Client: The target is a bacterial HyaD/HybD family hydrogenase maturation endopeptidase. Its site mixes exposed hydrophobic loop residues with glutamates and arginines, so a binder has to cover greasy surface without leaving buried charges unpaired.

The target sequence is: MSILVLGLGNIIMTDDGVGGRAVETLRARFTFPRGVRIEDGGTLGLDLLPMFEGVDRLLIIDALEMDAAPGTLLRLEGDEVPRALASKVSVHQMGIQDLLAVAELQGHLPQELVVWGVQPQTVEMGVELSLEVAATFEELLDGVLGELRGWGVEITPGEAVEV

The starting minibinder, of 76 residues, is: MTVYIAELTDADGNYREKEISRDLFNFLVRLAKRFVEAGDDEEASPGDQVMYFDEDGDAVYIDKDGTRVRVYEEEQ

Predicted structure:
């Protein structure tokens, strides 16, 4: 079983970097079994499509404009993902919709698809998450870990070799 | 005492610096290392971004509109 956890967004645009921050934090804190890939997709857009080949389950983490309070988390799954993104996505989120649409046309859309979204407070030049997004960051990580555990992934704390 | 700095230049060339946490500094260095070391080149160009380590060994990020971030540490 092949699982891909994919963080999206621009790491130097404050809250738009939350996907990358999440996947890198997961890599730093935990050990995952073979067949689980934790990847920062950054701003690759359609160049991400080869990564979907052979993936059974896809978990995407991204900042989503949903006209909600900053830091609000949203979990989308399965066939509700395209419908929800069509109604909630800002210009900065257009890449997910296009990516998933092309993946579906190629027959590479994974059997299971989950998106964990975070409502941004700010999207501007900067390397730090906003206060409101930072305040919900650990809850976001817990949600992603819960998703993986629900898929039967054995997650162990990593040996703390980080400085 | 070590201080960690993000040097930011926007697309118009306006420049500022901001002190950042050790954890954020380490995150940005690790991310750049992973991209740069995965490739055959001295810099990585994932999507519309460029990542590399400059002459001082500091991580640099540049996006396609010219927004630039450099992170470094400094002893005080």
């Amino acid at each position: 079983m092949s699982i891909l956890v994919l963080g999206l967004g621009n790491i130097i645009m404050t809250d738009d970097g939350v996907g990358g921050r999440a996947v890198e934090t997961l890599r730093a804190r935990f050990t995952f079994p073979r067949g689980v890939r934790i990847e920062d997709g950054g701003t690759l857009g359609l160049d991400l499509l080869p990564m979907f080949e052979g993936v059974d389950r896809l978990l995407i983490i991204d900042a989503l404009e949903m006209d909600a309070a900053p830091g609000t988390l949203l979990r989308l799954e399965g066939d509700e993902v395209p419908r929800a993104l069509a109604s909630k996505v800002s210009v900065h989120q257009m890449g997910i919709q296009d990516l998933l649409a092309v993946a579906e046309l190629q027959g590479h859309l994974p059997q299971e698809l989950v998106v964990w979204g975070v409502q941004p407070q700010t999207v501007e030049m900067g390397v730090e998450l906003s206060l409101e997004v930072a305040a919900t960051f650990e809850e976001l990580l817990d949600g992603v870990l819960g998703e993986l555990r629900g898929w039967g992934v054995e997650i162990t704390p990593g040996e703390a070799v980080e400085v | 005492m070590t201080v960690y700095i993000a040097e930011l230049t926007d697309a118009d060339g306006n420049y500022r610096e901001k002190e950042i946490s050790r954890d954020l500094f380490n995150f940005l260095v690790r991310l750049a290392k992973r991209f740069v070391e995965a490739g055959d080149d001295e810099e990585a160009s994932p999507g519309d971004q460029v990542m590399y380590f400059d002459e001082d060994g500091d991580a640099v990020y540049i996006d396609k509109d010219g927004t630039r971030v450099r992170v470094y540490e400094e002893e005080q």

Consultant: Bear in mind that every structure and binding outcome here comes from computation, and none from measurement.

Client: The first trial is R to Y at position 30, in the binder's helix. The arginine forms a salt bridge with target E24. What happens?

Consultant: Predicted binding is weaker, so the start remains the running best. The variant cannot be placed reliably on the target. Losing the positive charge opposite the glutamate is a plausible cause.

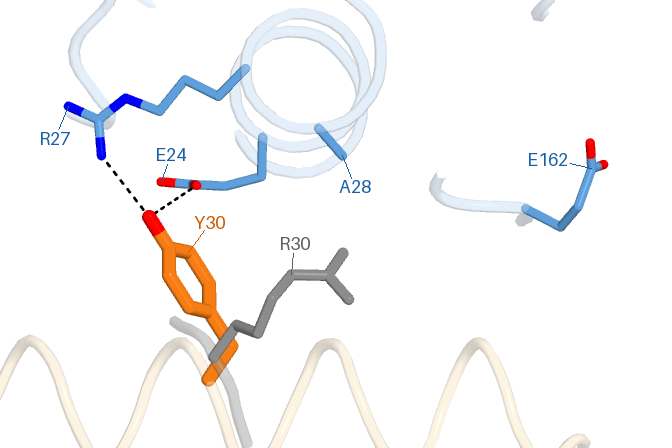
R to Y at position 30, with the old side chain gray, the new one orange, and target E24, R27, A28 and E162 blue. Here and below, any dashes link polar atoms that lie close in one sampled model; some don't hold up in repeat predictions, and the text doesn't count them.

Client: What about F to W at position 27 with R to Y at position 34? Both are helical: F27 rests against target I11, G20, R21 and E24, while R34 pairs with target E24 and lies against the like-charged target R27.

Consultant: The pair underperforms in silico and is dropped. No dependable bound arrangement emerges. The larger ring may crowd its site, or the lost salt bridge may matter, but the effects cannot be separated.

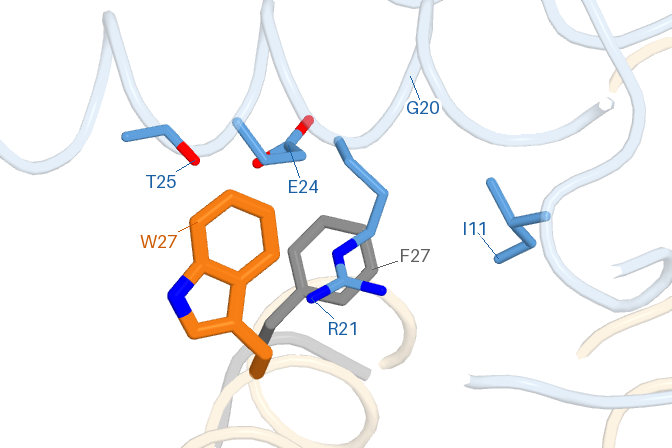
F to W at position 27, with target I11, G20, R21, E24 and T25.

Client: Binder L24, earlier in the helix, touches target V127 and E128. How does L to Y at position 24 fare?

Consultant: It scores below the running best, and its placement is uncertain. The space beside that target loop may be too tight for an aromatic ring.

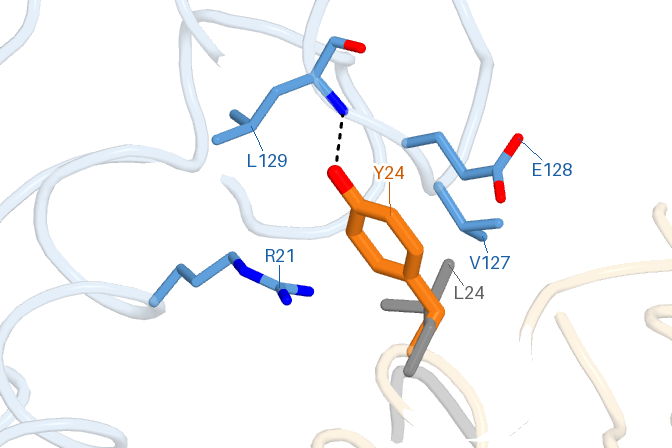
L to Y at position 24, with target R21, V127, E128 and L129.

Client: And D to Y at position 63, in the fourth strand, where the aspartate lies against target I12?

Consultant: That is expected to be a weaker binder, with no trustworthy geometry to inspect. A hydrophobic neighbor does not guarantee room for a large side chain, which may be the difficulty here.

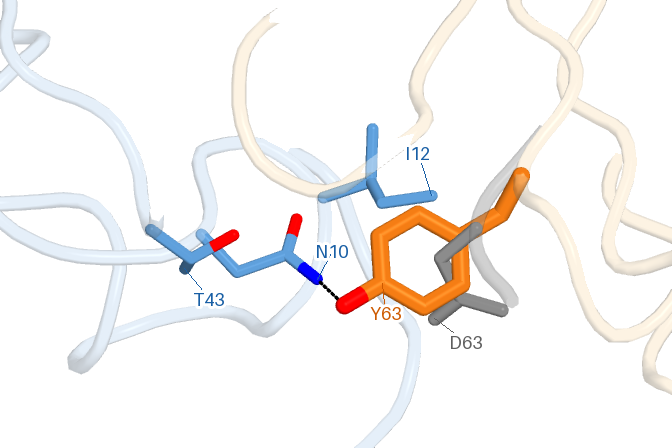
D to Y at position 63, with target N10, I12 and T43.

Client: R to E at position 22 reverses a charge in the helix. The arginine touches V163, the last residue of the target chain, and hydrogen bonds to its backbone.

Consultant: Predicted binding is essentially unchanged, and the replacement is not kept. The glutamate finds no lasting partner, suggesting that the arginine's hold on this chain end contributes little.

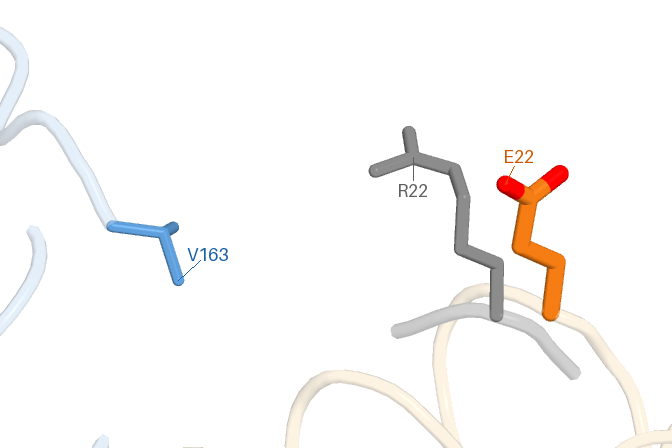
R to E at position 22, with target V163.

Client: Next come K to Y at position 18 and L to H at position 31. K18, in the second strand, makes a salt bridge with target E128, and helical L31 contacts target I11 and D40.

Consultant: The variant scores level with the start, which stays the running best. Y18 lies against target V127 and E128 and hydrogen bonds to the valine's backbone. H31 still touches target I11 and hydrogen bonds to target D40, while binder V69 loses target V127. Gains and losses may cancel.

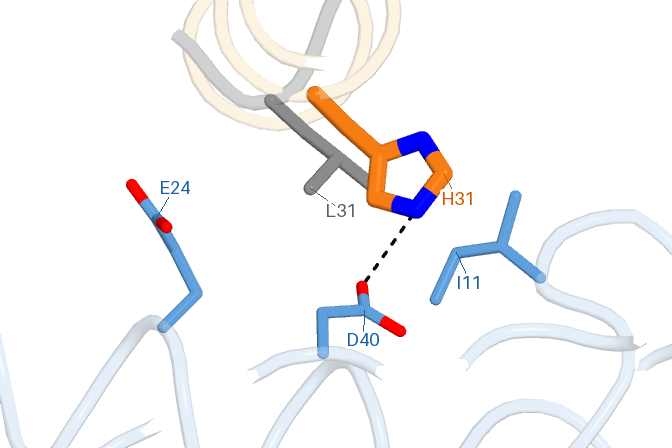
L to H at position 31, with target I11, E24 and D40.

Client: What of F to P at position 27 with F to Y at position 35, both in the helix? F27 covers the patch around target I11 and E24, and F35 touches target D40.

Consultant: The prediction hardly moves, so neither is carried forward. P27 only grazes target E24, but Y35 hydrogen bonds to the backbone of target D40, and binder L28 picks up target I11. Those gains might offset losing the ring and putting proline in a helix, or F27 may matter less than its contacts suggest.

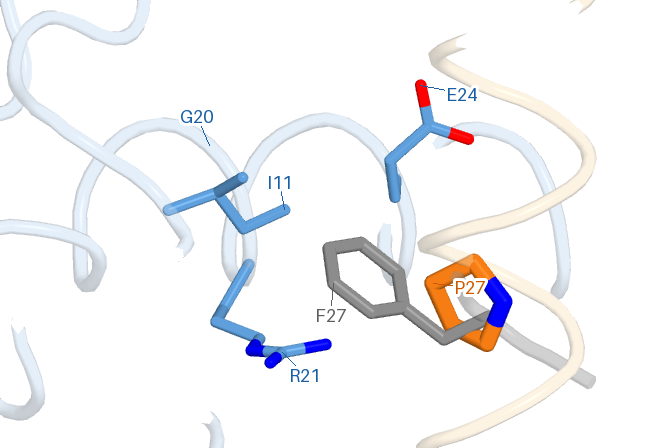
F to P at position 27, with target I11, G20, R21 and E24.

Client: In the fifth strand, binder V69 sits against target I12 and V127. What does V to Y at position 69 do?

Consultant: It is predicted to diminish binding, and valine stays. The variant has no reliable bound position. A compact hydrophobic group probably fits between those target loops more easily than a long ring with a polar tip.

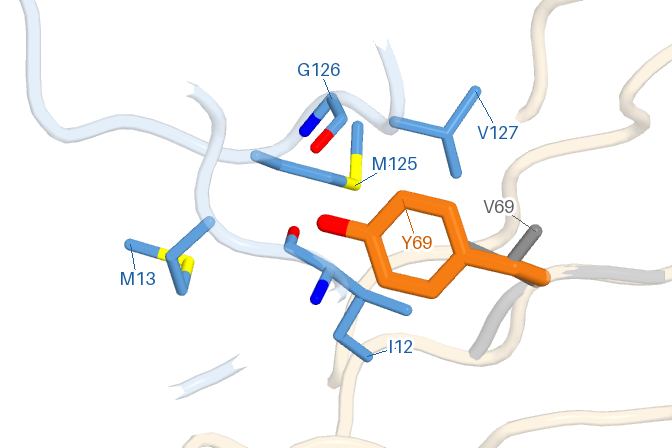
V to Y at position 69, laid onto the earlier design's pose, with target I12, M13, M125, G126 and V127.

Client: How about L to T at position 24, again replacing the leucine beside target V127 and E128?

Consultant: Predicted binding is stronger, and this becomes the running best. T24 keeps those contacts and adds hydrogen bonds to target R21 and E128. Nearby, binder I20 settles against target E128 and binder S21 hydrogen bonds to it. Binder K18 gives up its salt bridge, and hydrogen bonds from binder R16 to target M125 and binder D48 to target T43 disappear. Threonine likely suits this spot because it is compact and offers the neighboring charges a hydroxyl, which leucine lacks and tyrosine holds much farther out.

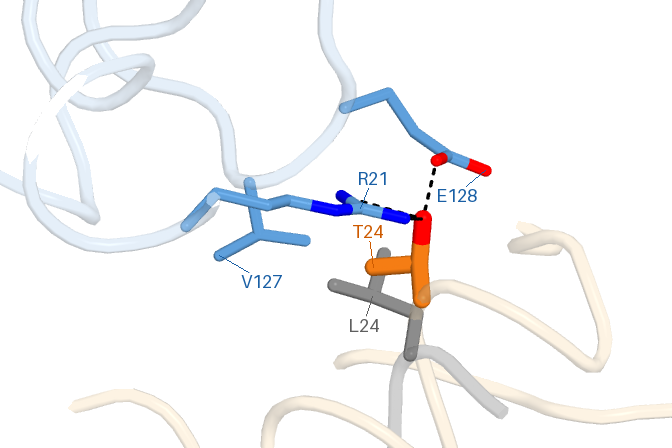
L to T at position 24, with target R21, V127 and E128.

Client: In that design, binder T67 in the fifth strand touches target I12. What follows from T to N at position 67?

Consultant: It outperforms the running best in silico by a wide margin and takes its place. N67 lies against target M125. Binder R16 regains its hydrogen bond to that methionine's backbone, and binder Q49 bonds to target N10, though binder D10 loses touch with the methionine. The short, flat amide may let the surrounding residues seat better, but the contacts do not fully explain so large a gain.

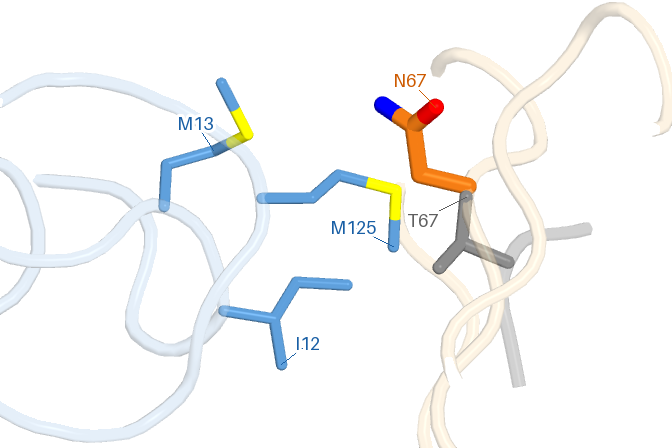
T to N at position 67, with target I12, M13 and M125.

Client: With that asparagine against target M125, what about N to M at position 67?

Consultant: This scores below the running best, so asparagine stays. The methionine reaches target M13 as well as M125, so wider hydrophobic contact is not enough. The position seems to prefer an amide to either branched threonine or a long, flexible chain.

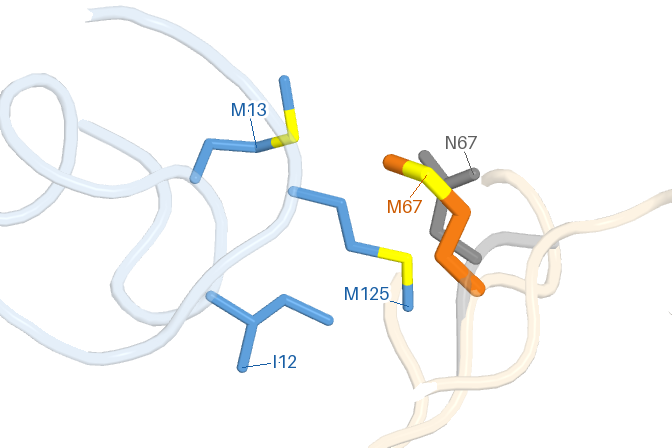
N to M at position 67, with target I12, M13 and M125.

Client: Another trial combines L to A at position 31 with Y to I at position 61. In the running best, L31 touches target E24, and Y61, in the fourth strand, touches target I12.

Consultant: Together they are predicted to boost binding, and both are carried forward. A31 only brushes target I11 and E24, I61 maintains contact with target I12, and binder R30 now rests against target E24. Trimming bulk may let the surfaces fit more comfortably, though neither replacement can take the credit alone.

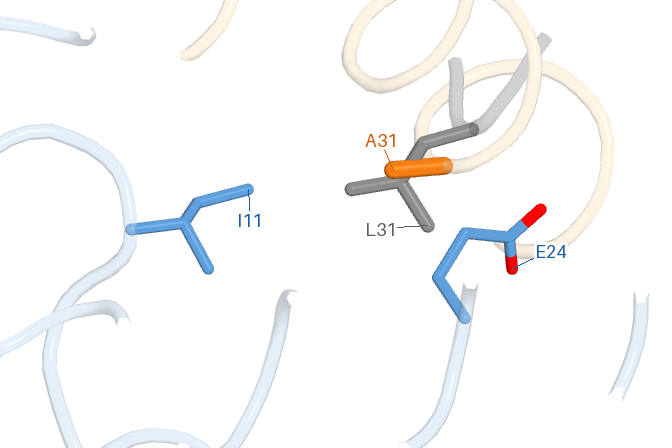
L to A at position 31, with target I11 and E24.

Client: What about I to Y at position 20 with D to W at position 23? Loop residue I20 contacts target E128, while helical D23 scarcely reaches target R21.

Consultant: Predicted binding is far weaker, and both are discarded. Y20 contacts target V127 and E128, and W23 remains at the fringe of target R21. Binder N26 and V29 lose target V163, while binder D48 gains a hydrogen bond to target T43. The added bulk may shift the helix, or removing a negative charge near the arginine may hurt.

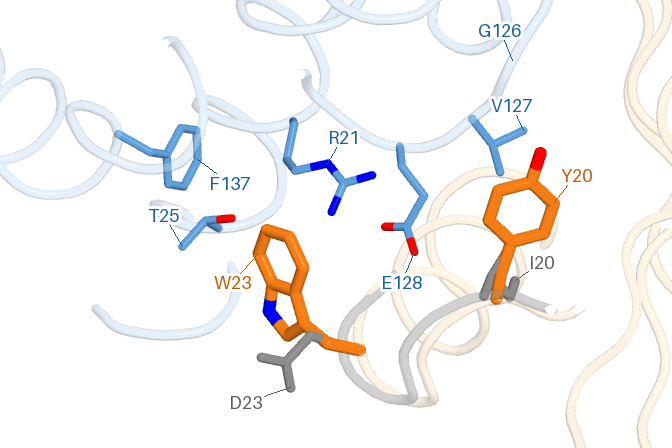
I to Y at position 20 and D to W at position 23, with target residues including R21, V127 and E128.

Client: Then there is L to P at position 8 with D to Q at position 48. L8, in the first strand, lies on target M125, and loop residue D48 on target L44.

Consultant: The variant is expected to be a weaker binder and is set aside. Both new residues keep those partners, and binder I5 and G47 gain contacts with target V127 and T43, respectively. However, binder R16 loses its hydrogen bond, and binder I20 and V69 come away from target E128 and V127. Proline lacks the backbone NH used in strand pairing and may distort the sheet, although the glutamine could share the blame.

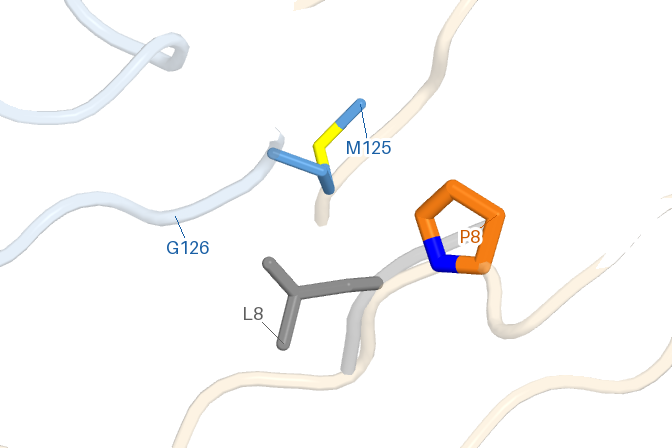
L to P at position 8, with target M125 and G126.

Client: How do T to Y at position 9 and Q to P at position 49 fare? T9, in the first strand, just skims target M125, and loop residue Q49 hydrogen bonds to target N10.

Consultant: They score about even with the running best, which stands. Y9 stays marginal, and P49 loses the hydrogen bond and only brushes target T43. That bond appears dispensable, at least in this pairing.

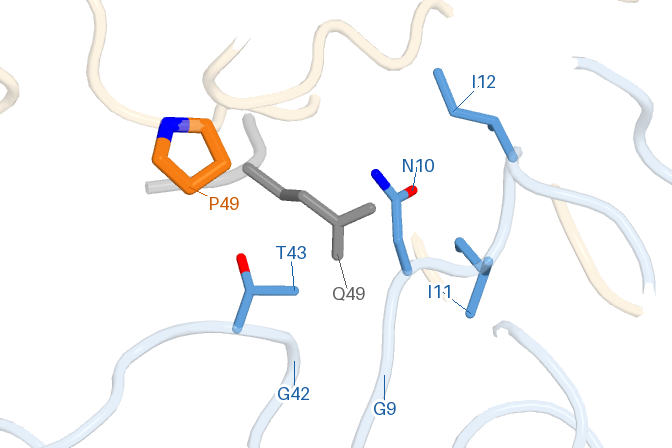
Q to P at position 49, with target residues including N10, I12 and T43.

Client: And R to E at position 22 together with K to N at position 64? R22 now has no persistent target partner, and loop residue K64 lightly touches target T43.

Consultant: Predicted binding is much the same, and neither is adopted. Neither new side chain holds on to the target, though binder D48 gains a hydrogen bond to target T43. Both positions are probably too peripheral to matter much.

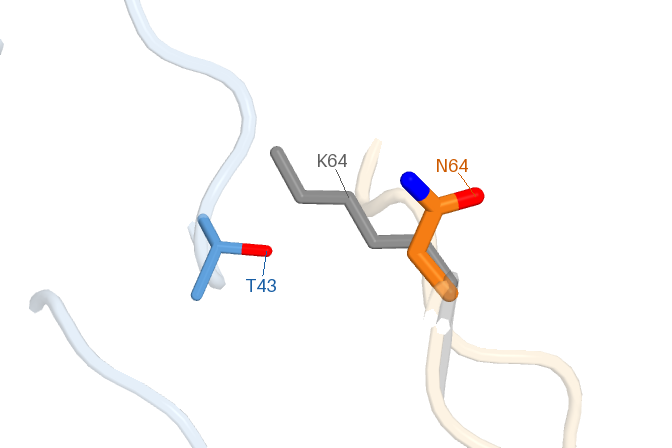
K to N at position 64, with target T43.

Client: Which design comes out best overall?

Consultant: The one carrying T24, A31, I61 and N67. It is expected to be a far stronger binder than the start, and its interface is predicted with confidence.

Its sequence is: MTVYIAELTDADGNYREKEISRDTFNFLVRAAKRFVEAGDDEEASPGDQVMYFDEDGDAVIIDKDGNRVRVYEEEQ

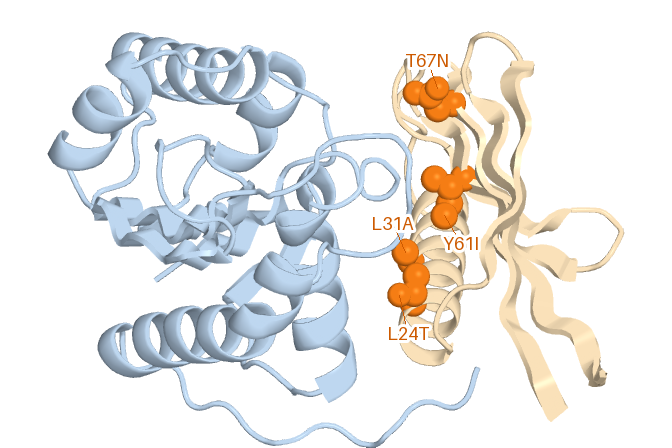
The whole final complex, with the target pale blue, the binder pale orange, and side chains that differ from the start as orange spheres.

Client: So what does this target want from a binder?

Consultant: The predictions favor compact polar residues at two binder positions: threonine at 24, hydrogen bonding to target R21 and E128, and asparagine at 67, against target M125. These have the clearest support, since each is tested alone. Alanine at 31 and isoleucine at 61 are favored as a pair.

Around them, the modelled interface uses aliphatic side chains at binder positions 8, 28, 61 and 69 to cover target I12, M125 and V127. Binder F27 spans target I11 and the adjacent helix, though it is not shown to be essential. Arginines at binder positions 30 and 34 pair with target E24, while binder R16 bonds to the backbone of target M125, and binder D63 to target N10.

The predictions argue against tyrosine at binder positions 24, 30, 63 and 69, and methionine at 67. With less certainty about the culprit, they also disfavor the paired aromatic replacements at 20 and 23 or at 27 and 34, and proline at 8 alongside glutamine at 48. On this surface, they generally favor modest size and well-placed polar groups over added bulk.